# Side-chain replacements in a minibinder designed against PNO1

PNO1 is a pre-rRNA-processing protein that helps the small ribosomal subunit mature. The site considered here comprised a helical face, the neighbouring strands and the loops around them.

Target sequence: MDVQSRSVPIRMGKMKSIKDEWMKIYTPIVEICKIQIRMNIKARTIEMRTCEHTEDPAYLERAVQYIKAINLGFSIEDSMAILKFNDVFLDHLEISEVKTLRGIHAERAIGRIIGREGKTKGAIEEFSKAKVLVKDQNVHILGVVEDIRIAKDAVCRLIMGSKPGSVFNRLRIINSRLKEKYGGLQTVYEDHLRK

Starting minibinder, 86 residues: MDQDMAKKTKLLLRNLIYQYENVEAENKEQEKKRKKQLKKAKKLAKEWAKAVKKGDQKALEKVLKEGLDVAKQLMDTFEEQPYIQL

Modelled complex:
């Protein structure tokens, strides 16, 4: 039996919340992926491995991505899309890779991405249909490839210094064009991702 | 009766028993907690079967709630968990 295994470190401060919701977290991994999973509290890791019931070893990597999303702070519901749909991914960009920024300027870029009361991030999510989370000077994005591209474009423009209003206008135009051309498809995708 | 809840509760209880039946405790306090919580899990498995047979949704909800507490107690007691499986 070719057992493949992966280990994901639990982020500082996430142990309590993961323990509190552990059954909800592991159930889709054992049911959908048929992957064996455990928590190693001493090592502060979530450990996963294939077993004889695992029909497709590729499910191990998907289970890892699902756990990584939860570990970063995405909701279990949003993260579950990675397991339910083969075209949903977790991706990221490093703010420093878009533009070399020093201390306070990196913090200002993060502030523009989030916006007052999170409104900028919320607008990006609404128009792109991807879920966005900022952690440790990385922007993490969850969605299908095209939605991730739309969200990354908006985030990159904000990092480079574009005003939020300009970015919102671009997002609104892109979203309007998608509804005009692909309305039915976008509705189906939105229903799946939100459930 | 919520069949999905019944299935998930059965999975929870079966795995609690499977995971901890043969786990080696590091000290007498851990062993006492292991035995206590395993006894509760086995009792809850019997209550699960009874609730399902009668279609008693309220009994099922109580079994699930108590099973989750057993799981939490065992997780707090043991630092390395056995693997969970379907």
């Amino acid at each position: 039996m070719d057992v493949q295994s992966r280990s994901v470190p639990i982020r500082m401060g996430k142990m309590k919340s993961i323990k509190d919701e552990w059954m909800k977290i592991y159930t889709p991994i054992v049911e959908i992926c048929k992957i064996q999973i455990r928590m190693n509290i001493k090592a502060r890791t979530i450990e996963m491995r294939t077993c004889e019931h695992t029909e497709d070893p590729a499910y191990l990597e998907r289970a890892v991505q699902y756990i990584k999303a939860i570990n970063l702070g995405f909701s279990i519901e949003d993260s579950m899309a990675i397991l339910k749909f083969n075209d949903v991914f977790l991706d990221h960009l490093e703010i420093s890779e878009v533009k070399t920024l020093r201390g306070i300027h990196a913090e200002r870029a993060i502030g523009r991405i989030i916006g007052r009361e999170g409104k900028t991030k919320g607008a990006i999510e609404e128009f792109s249909k991807a879920k966005v989370l900022v952690k440790d000077q990385n922007v993490h994005i969850l969605g299908v490839v095209e939605d991730i591209r739309i969200a990354k474009d908006a985030v990159c423009r904000l990092i480079m210094g574009s005003k939020p209003g300009s970015v919102f206008n671009r997002l609104r135009i892109i979203n309007s064009r998608l509804k005009e051309k692909y309305g039915g498809l976008q509705t189906v995708y939105e229903d799946h991702l939100r459930k | 009766m919520d069949q999905d809840m019944a299935k998930k509760t059965k999975l929870l209880l079966r795995n609690l028993i499977y995971q901890y039946e043969n786990v080696e405790a590091e000290n007498k306090e851990q062993e006492k907690k292991r035995k206590k919580q395993l006894k509760k899990a086995k009792k809850l498995a019997k209550e699960w079967a009874k609730a399902v047979k009668k279609g008693d949704q309220k009994a099922l909800e109580k079994v699930l709630k108590e099973g989750l507490d057993v799981a939490k107690q065992l997780m707090d007691t043991f630092e390395e968990q056995p693997y969970i499986q379907l």

The target's helical face included K19, W22, M23, Y26, T27, V30 and E31, while its strands contributed Q36 to N40 and E47 to R49. The binder met these with helices 1 and 3 and a C-terminal loop. Structures and outcomes alike came from computational assessment of the interface, not from experiment. Each step was made from the running best and compared with it.

## The binder's C-terminal loop

The first step was I84L. The binder's I84 rested against target W22, Y26 and I37 and shared a backbone hydrogen bond with I37. The replacement was a predicted loss, and the variant could not be placed reliably on the target. Leucine is the same size but branches farther from the backbone, so shape may have mattered as well as hydrophobicity.

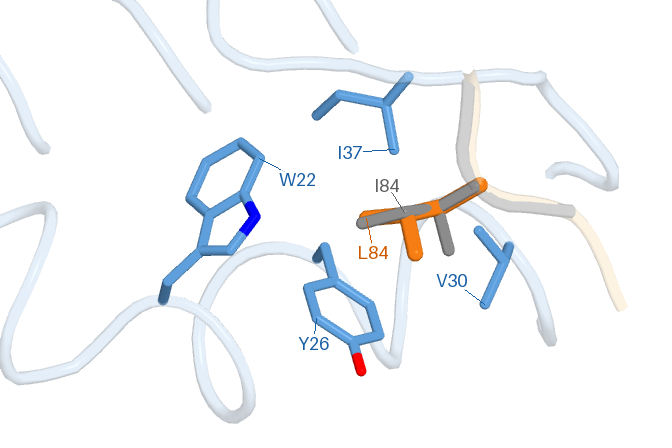
I84L is shown with target W22, Y26, V30 and I37, with the old side chain gray, the new one orange and target residues blue. Throughout, dashed lines are the polar contacts of just the one model drawn; the text follows the consensus of the predictions, so the two can differ.

Next, I84V shortened the same side chain. The variant performed about equally in silico and was not kept. Valine held the backbone bond and leaned on target Y26 and V30. Elsewhere, binder L86 gained contact with target E31, while binder K8 and Y83 lost target T27 and M48, respectively. Valine shares isoleucine's beta branching, which probably suited this strand-like pairing.

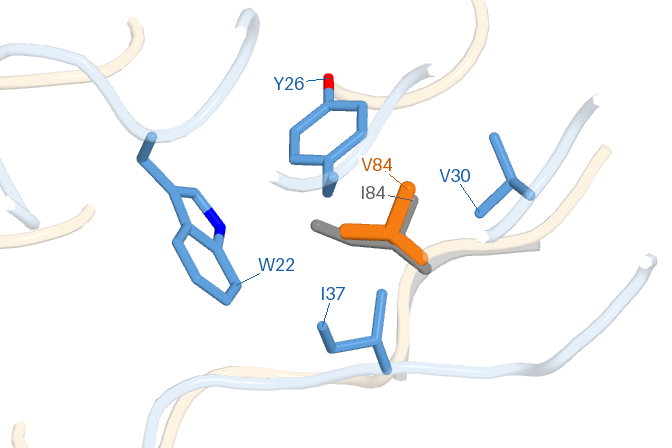
I84V is shown beside target W22, Y26, V30 and I37.

E80W and Y83R came together. Binder E80 had formed a salt bridge with target R38, and binder Y83 had lain across target Q36 to R38 and E47 to R49. The pair underperformed in silico, leaving no dependable model of the complex. Removing an acid and adding a positive charge near the target's arginines was plausibly unfavorable.

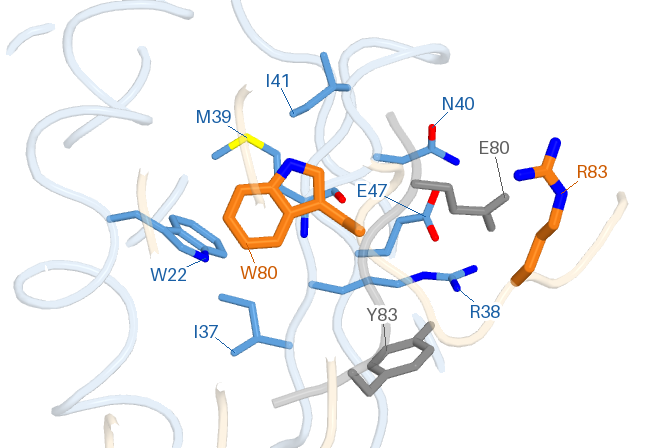
Y83R and E80W are laid onto the earlier design's pose, with target W22, I37, R38, M39, N40, I41 and E47.

Another step combined K8I, D76E and I84L. Binder K8 had touched target T27, D76 had paired with target K19, and I84 had occupied its hydrophobic patch. This variant was expected to be a weaker binder, and its placement was uncertain. Since I84L alone had behaved similarly, little could be inferred about the other replacements.

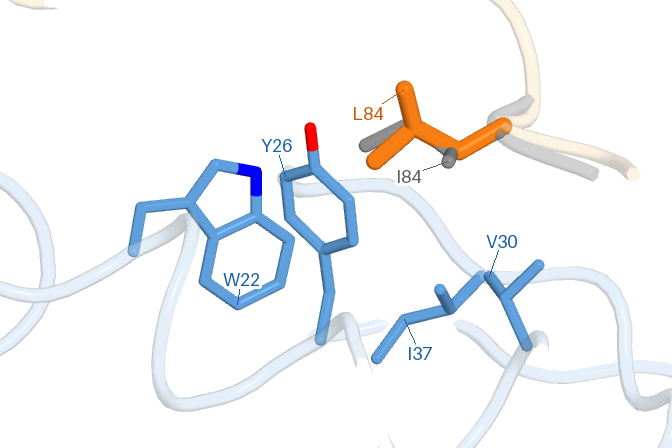
I84L is drawn among target W22, Y26, V30 and I37.

## The binder's helices and the target's helical face

K7R changed a helix 1 lysine that only grazed target E31. The result was a large predicted gain, and the variant became the running best. Arginine formed a salt bridge with E31, probably because its longer reach and broad guanidinium group engaged the carboxylate more readily.

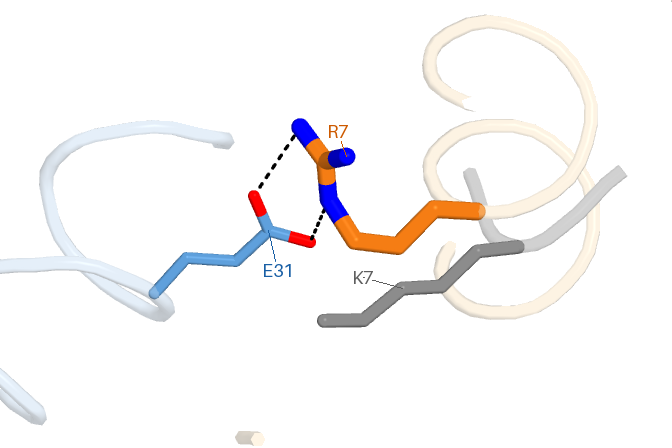
K7R is shown with target E31.

M75R and Q85M followed. In helix 3, M75 had nestled against target K19, W22 and M39, while loop residue Q85 had touched and hydrogen-bonded to target Q36. The pair outperformed the running best by a wide margin in silico, and both were carried forward.

Binder R75 hydrogen-bonded to the backbone of target K19 and lay against K19, M39 and I41, while binder M85 stayed on target Q36. The salt bridges from binder D76 and E80 disappeared. The new hydrogen bond or the more hydrophobic residue at 85 might have helped, but neither replacement was tested alone.

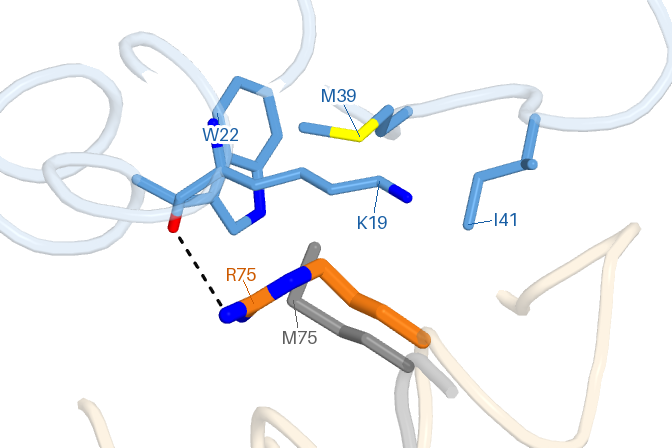
M75R is shown with target K19, W22, M39 and I41.

A71Q lengthened a helix 3 residue that had no consistent contact with the target. The prediction was essentially unchanged, so alanine stayed. Glutamine only brushed target W22, M23 and Y26, apparently too lightly to matter.

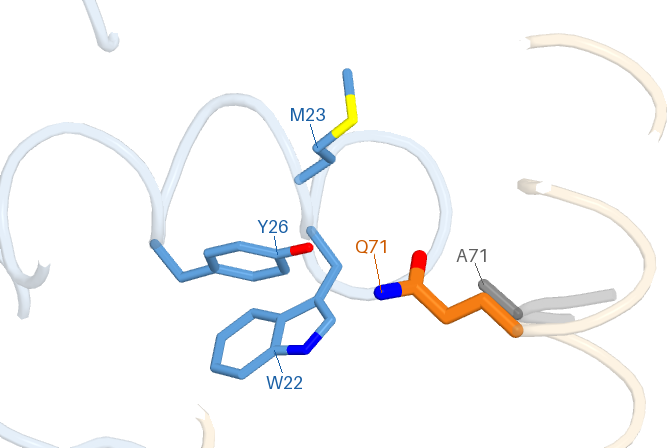
A71Q is drawn near target W22, M23 and Y26.

## The loop along the target's strands, and its helical support

Q81F, Y83F and L86H were applied at once. Binder Q81 had skimmed target R38, M39 and I41, Y83 had covered target Q36, I37, R38 and R49, and L86 had met target V30, E31 and K34. A large predicted loss followed. The binder sat differently, with neither phenylalanine in steady contact and H86 against target K42. The loop's original fit seemed disrupted, though no single replacement could be blamed.

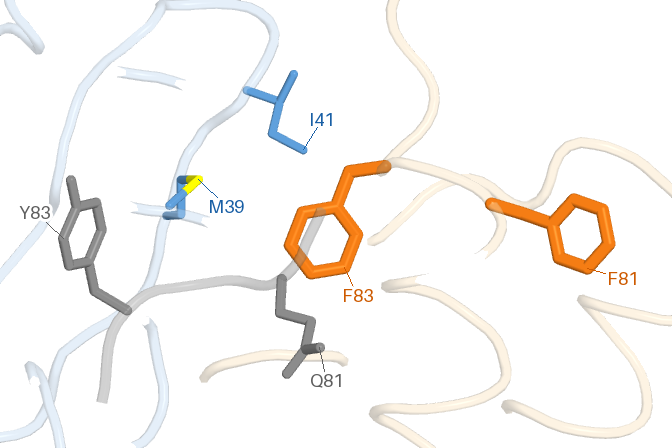
Y83F and Q81F are shown with target M39 and I41, with the old binder laid onto the new pose.

The next step joined L68I, E79V and Y83L. In helix 3, L68 had touched target M23. In the loop, E79 had made a backbone hydrogen bond with target I41 and rested on K42, while Y83 had covered the target's strands. The variant was expected to be a much weaker binder, and no reliable pose emerged. Losing the flat aromatic ring was one possible cause, inseparable here from the added beta branching at 68 and 79.

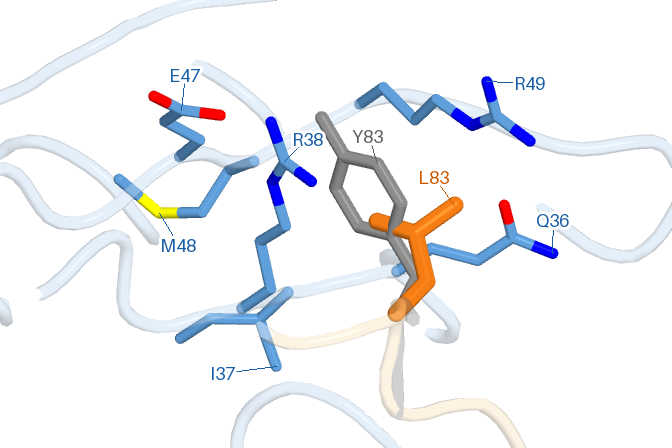
Y83L is shown with target Q36, I37, R38, E47, M48 and R49.

L64K and I84A altered a helix 3 leucine that touched target M23 and the isoleucine seated on target W22, Y26 and I37. They underperformed heavily in silico, and the binder's position was unresolved. Both reduced hydrophobic surface at the interface, a likely reason for the result.

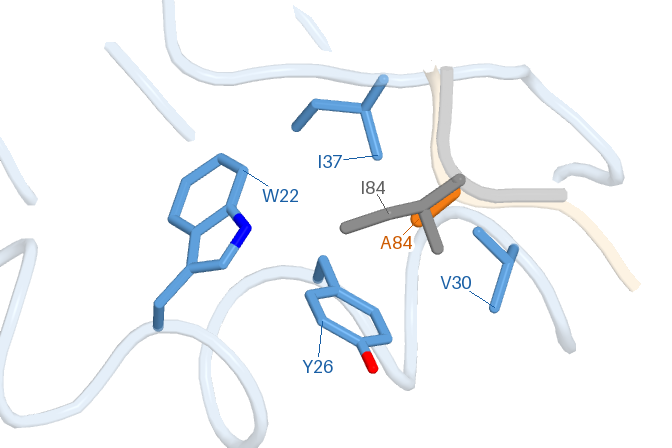
I84A is drawn with target W22, Y26, V30 and I37.

L86P changed only the binder's terminal residue, which had lain against target V30, E31 and K34. The predicted loss was large. Proline kept K34 but otherwise contacted target C51 and H53. Binder E80 regained its salt bridge with target R38, and Q81 made a backbone bond with target M39. However, binder R75 lost its hydrogen bond, L11 left target T27, and E79 stopped resting on target K42. Proline's constrained backbone may have rearranged the loop at a cost the new bonds did not repay.

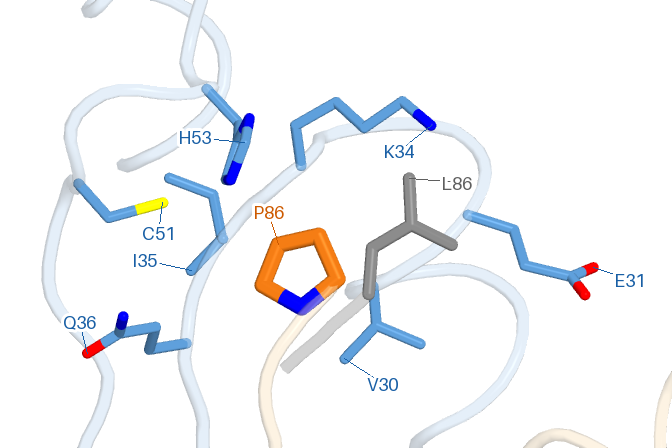
L86P is shown with target V30, E31, K34, I35, Q36, C51 and H53.

## Helix 3 near target W22, and the adjoining loop

The running best, still carrying K7R, M75R and Q85M, next received A71Q, R75M and Q81L. Binder A71 had lacked steady contact, R75 had engaged target K19, M39 and I41, and Q81 had grazed target R38, M39 and I41. This brought a predicted gain, and all three were kept.

Both Q71 and the restored M75 pressed against target W22, with M75 also meeting K19 and M39. Binder D76 recovered its salt bridge with target K19, while L81 remained peripheral. Because A71Q had been neutral alongside R75, its value may have depended on its neighbours, although the credit could not be divided.

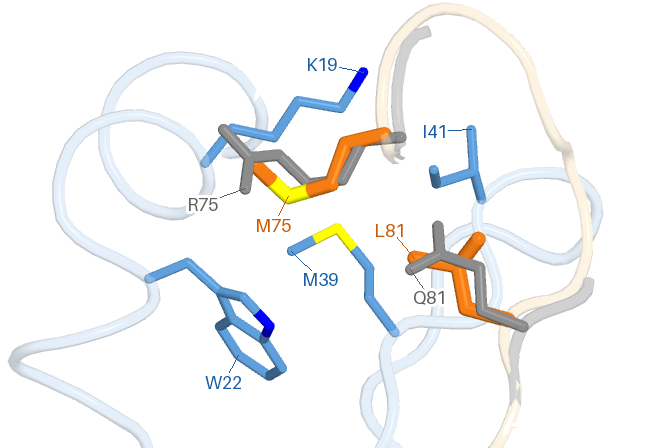
R75M and Q81L are shown with target K19, W22, M39 and I41.

Q71W and Y83R then replaced the glutamine on target W22 and the tyrosine spanning target Q36, I37, R38, M48 and R49. The variant greatly underperformed in silico. Binder W71 contacted target Y26 instead, and R83 lay against target Q36, R38 and R49, close to both positive charges. Repulsion was a likely contributor, consistent with the earlier Y83R variant, but the bulky tryptophan could also have hurt.

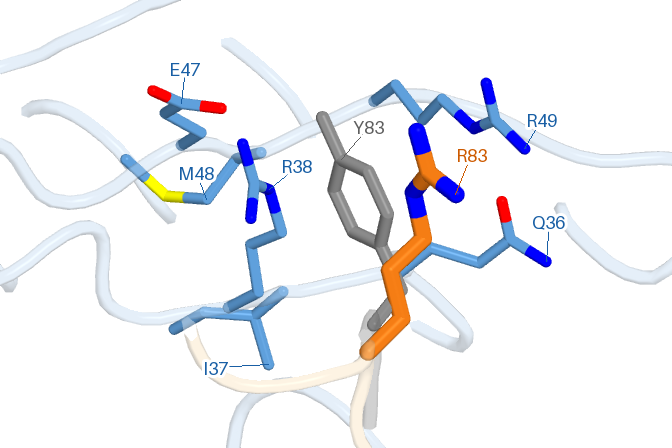
Y83R is drawn beside target Q36, I37, R38, E47, M48 and R49.

D76N and E80Q turned two binder acids into amides. D76 had paired with target K19, whereas E80 by then only skimmed target N40 and K42. Predicted binding was about level, and neither replacement was kept. N76 made only faint contact with K19, and Q80 stayed marginal, suggesting that neither charge was essential.

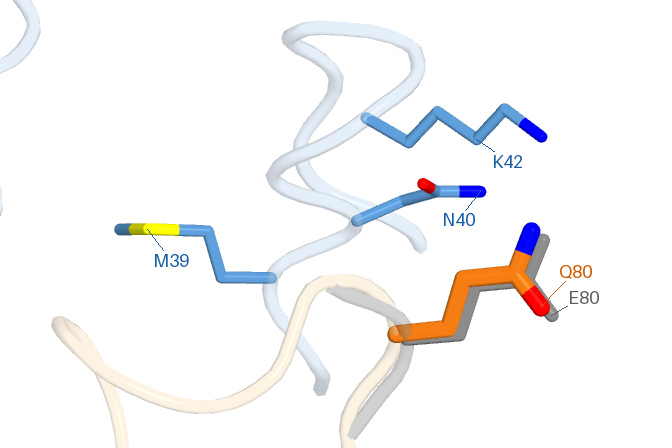
E80Q is shown near target M39, N40 and K42.

Y83W enlarged the ring lying over target Q36, I37, R38, M48 and R49. It roughly tied with the running best in silico, so tyrosine remained. Tryptophan preserved those contacts and added target E47. Either ring apparently covered the strands adequately, and the extra contact brought no evident benefit.

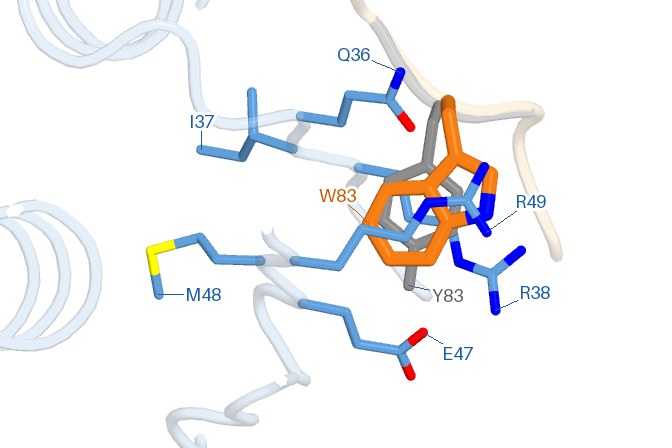
Y83W is shown over target Q36, I37, R38, E47, M48 and R49.

Q71I, D76L and P82E changed the binder residues that, respectively, leaned on target W22, paired with K19 and brushed R38. The combination produced a large predicted loss. The binder adopted another pose, in which none of the new residues held a steady target contact. The contacts did not reveal which replacement caused the shift.

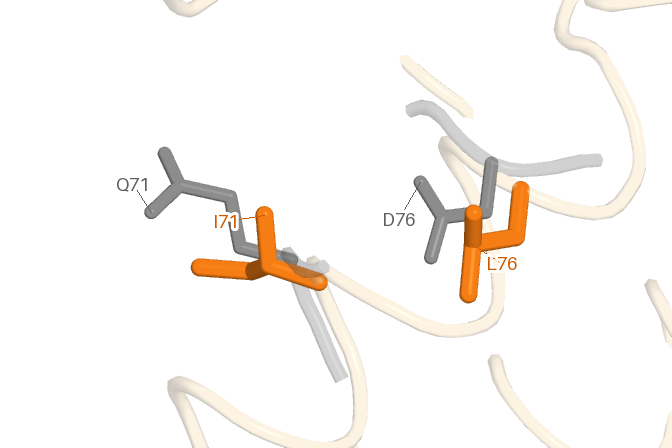
Q71I and D76L are shown with the old binder laid onto the new pose and no target residue near enough to draw.

## The interface as a whole

The overall best was the variant produced by A71Q, R75M and Q81L. It differed from the start by K7R, A71Q, Q81L and Q85M, had a confidently modelled interface, and was expected to be a much stronger binder.

Its sequence: MDQDMARKTKLLLRNLIYQYENVEAENKEQEKKRKKQLKKAKKLAKEWAKAVKKGDQKALEKVLKEGLDVQKQLMDTFEELPYIML

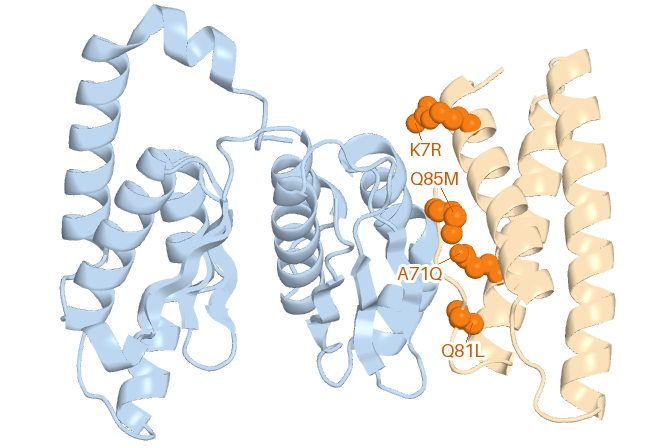
The whole final complex is shown with the target pale blue, the binder pale orange and side chains that differ from the start as orange spheres.

The predictions favored a binder loop running along the target's strand, with backbone hydrogen bonds from positions 79 and 84. They favored a beta-branched isoleucine or valine at 84, tyrosine or tryptophan at 83, and leucine over proline at 86. Methionine at 85 and leucine at 81 appeared in predicted gains only alongside other replacements.

On the helical face, the clearest preference was for binder R7 opposite target E31. The best model also set binder Q71 and M75 against target W22, gathered binder L12, L64 and L68 around target M23, and laid binder L11 across target Y26, T27, V30 and E31. The acids at binder positions 76 and 80 appeared replaceable by amides. The predictions argued directly against leucine at 84 and proline at 86 and, from combined replacements only, against stripping hydrophobic contacts or placing a positive charge beside target R38 and R49.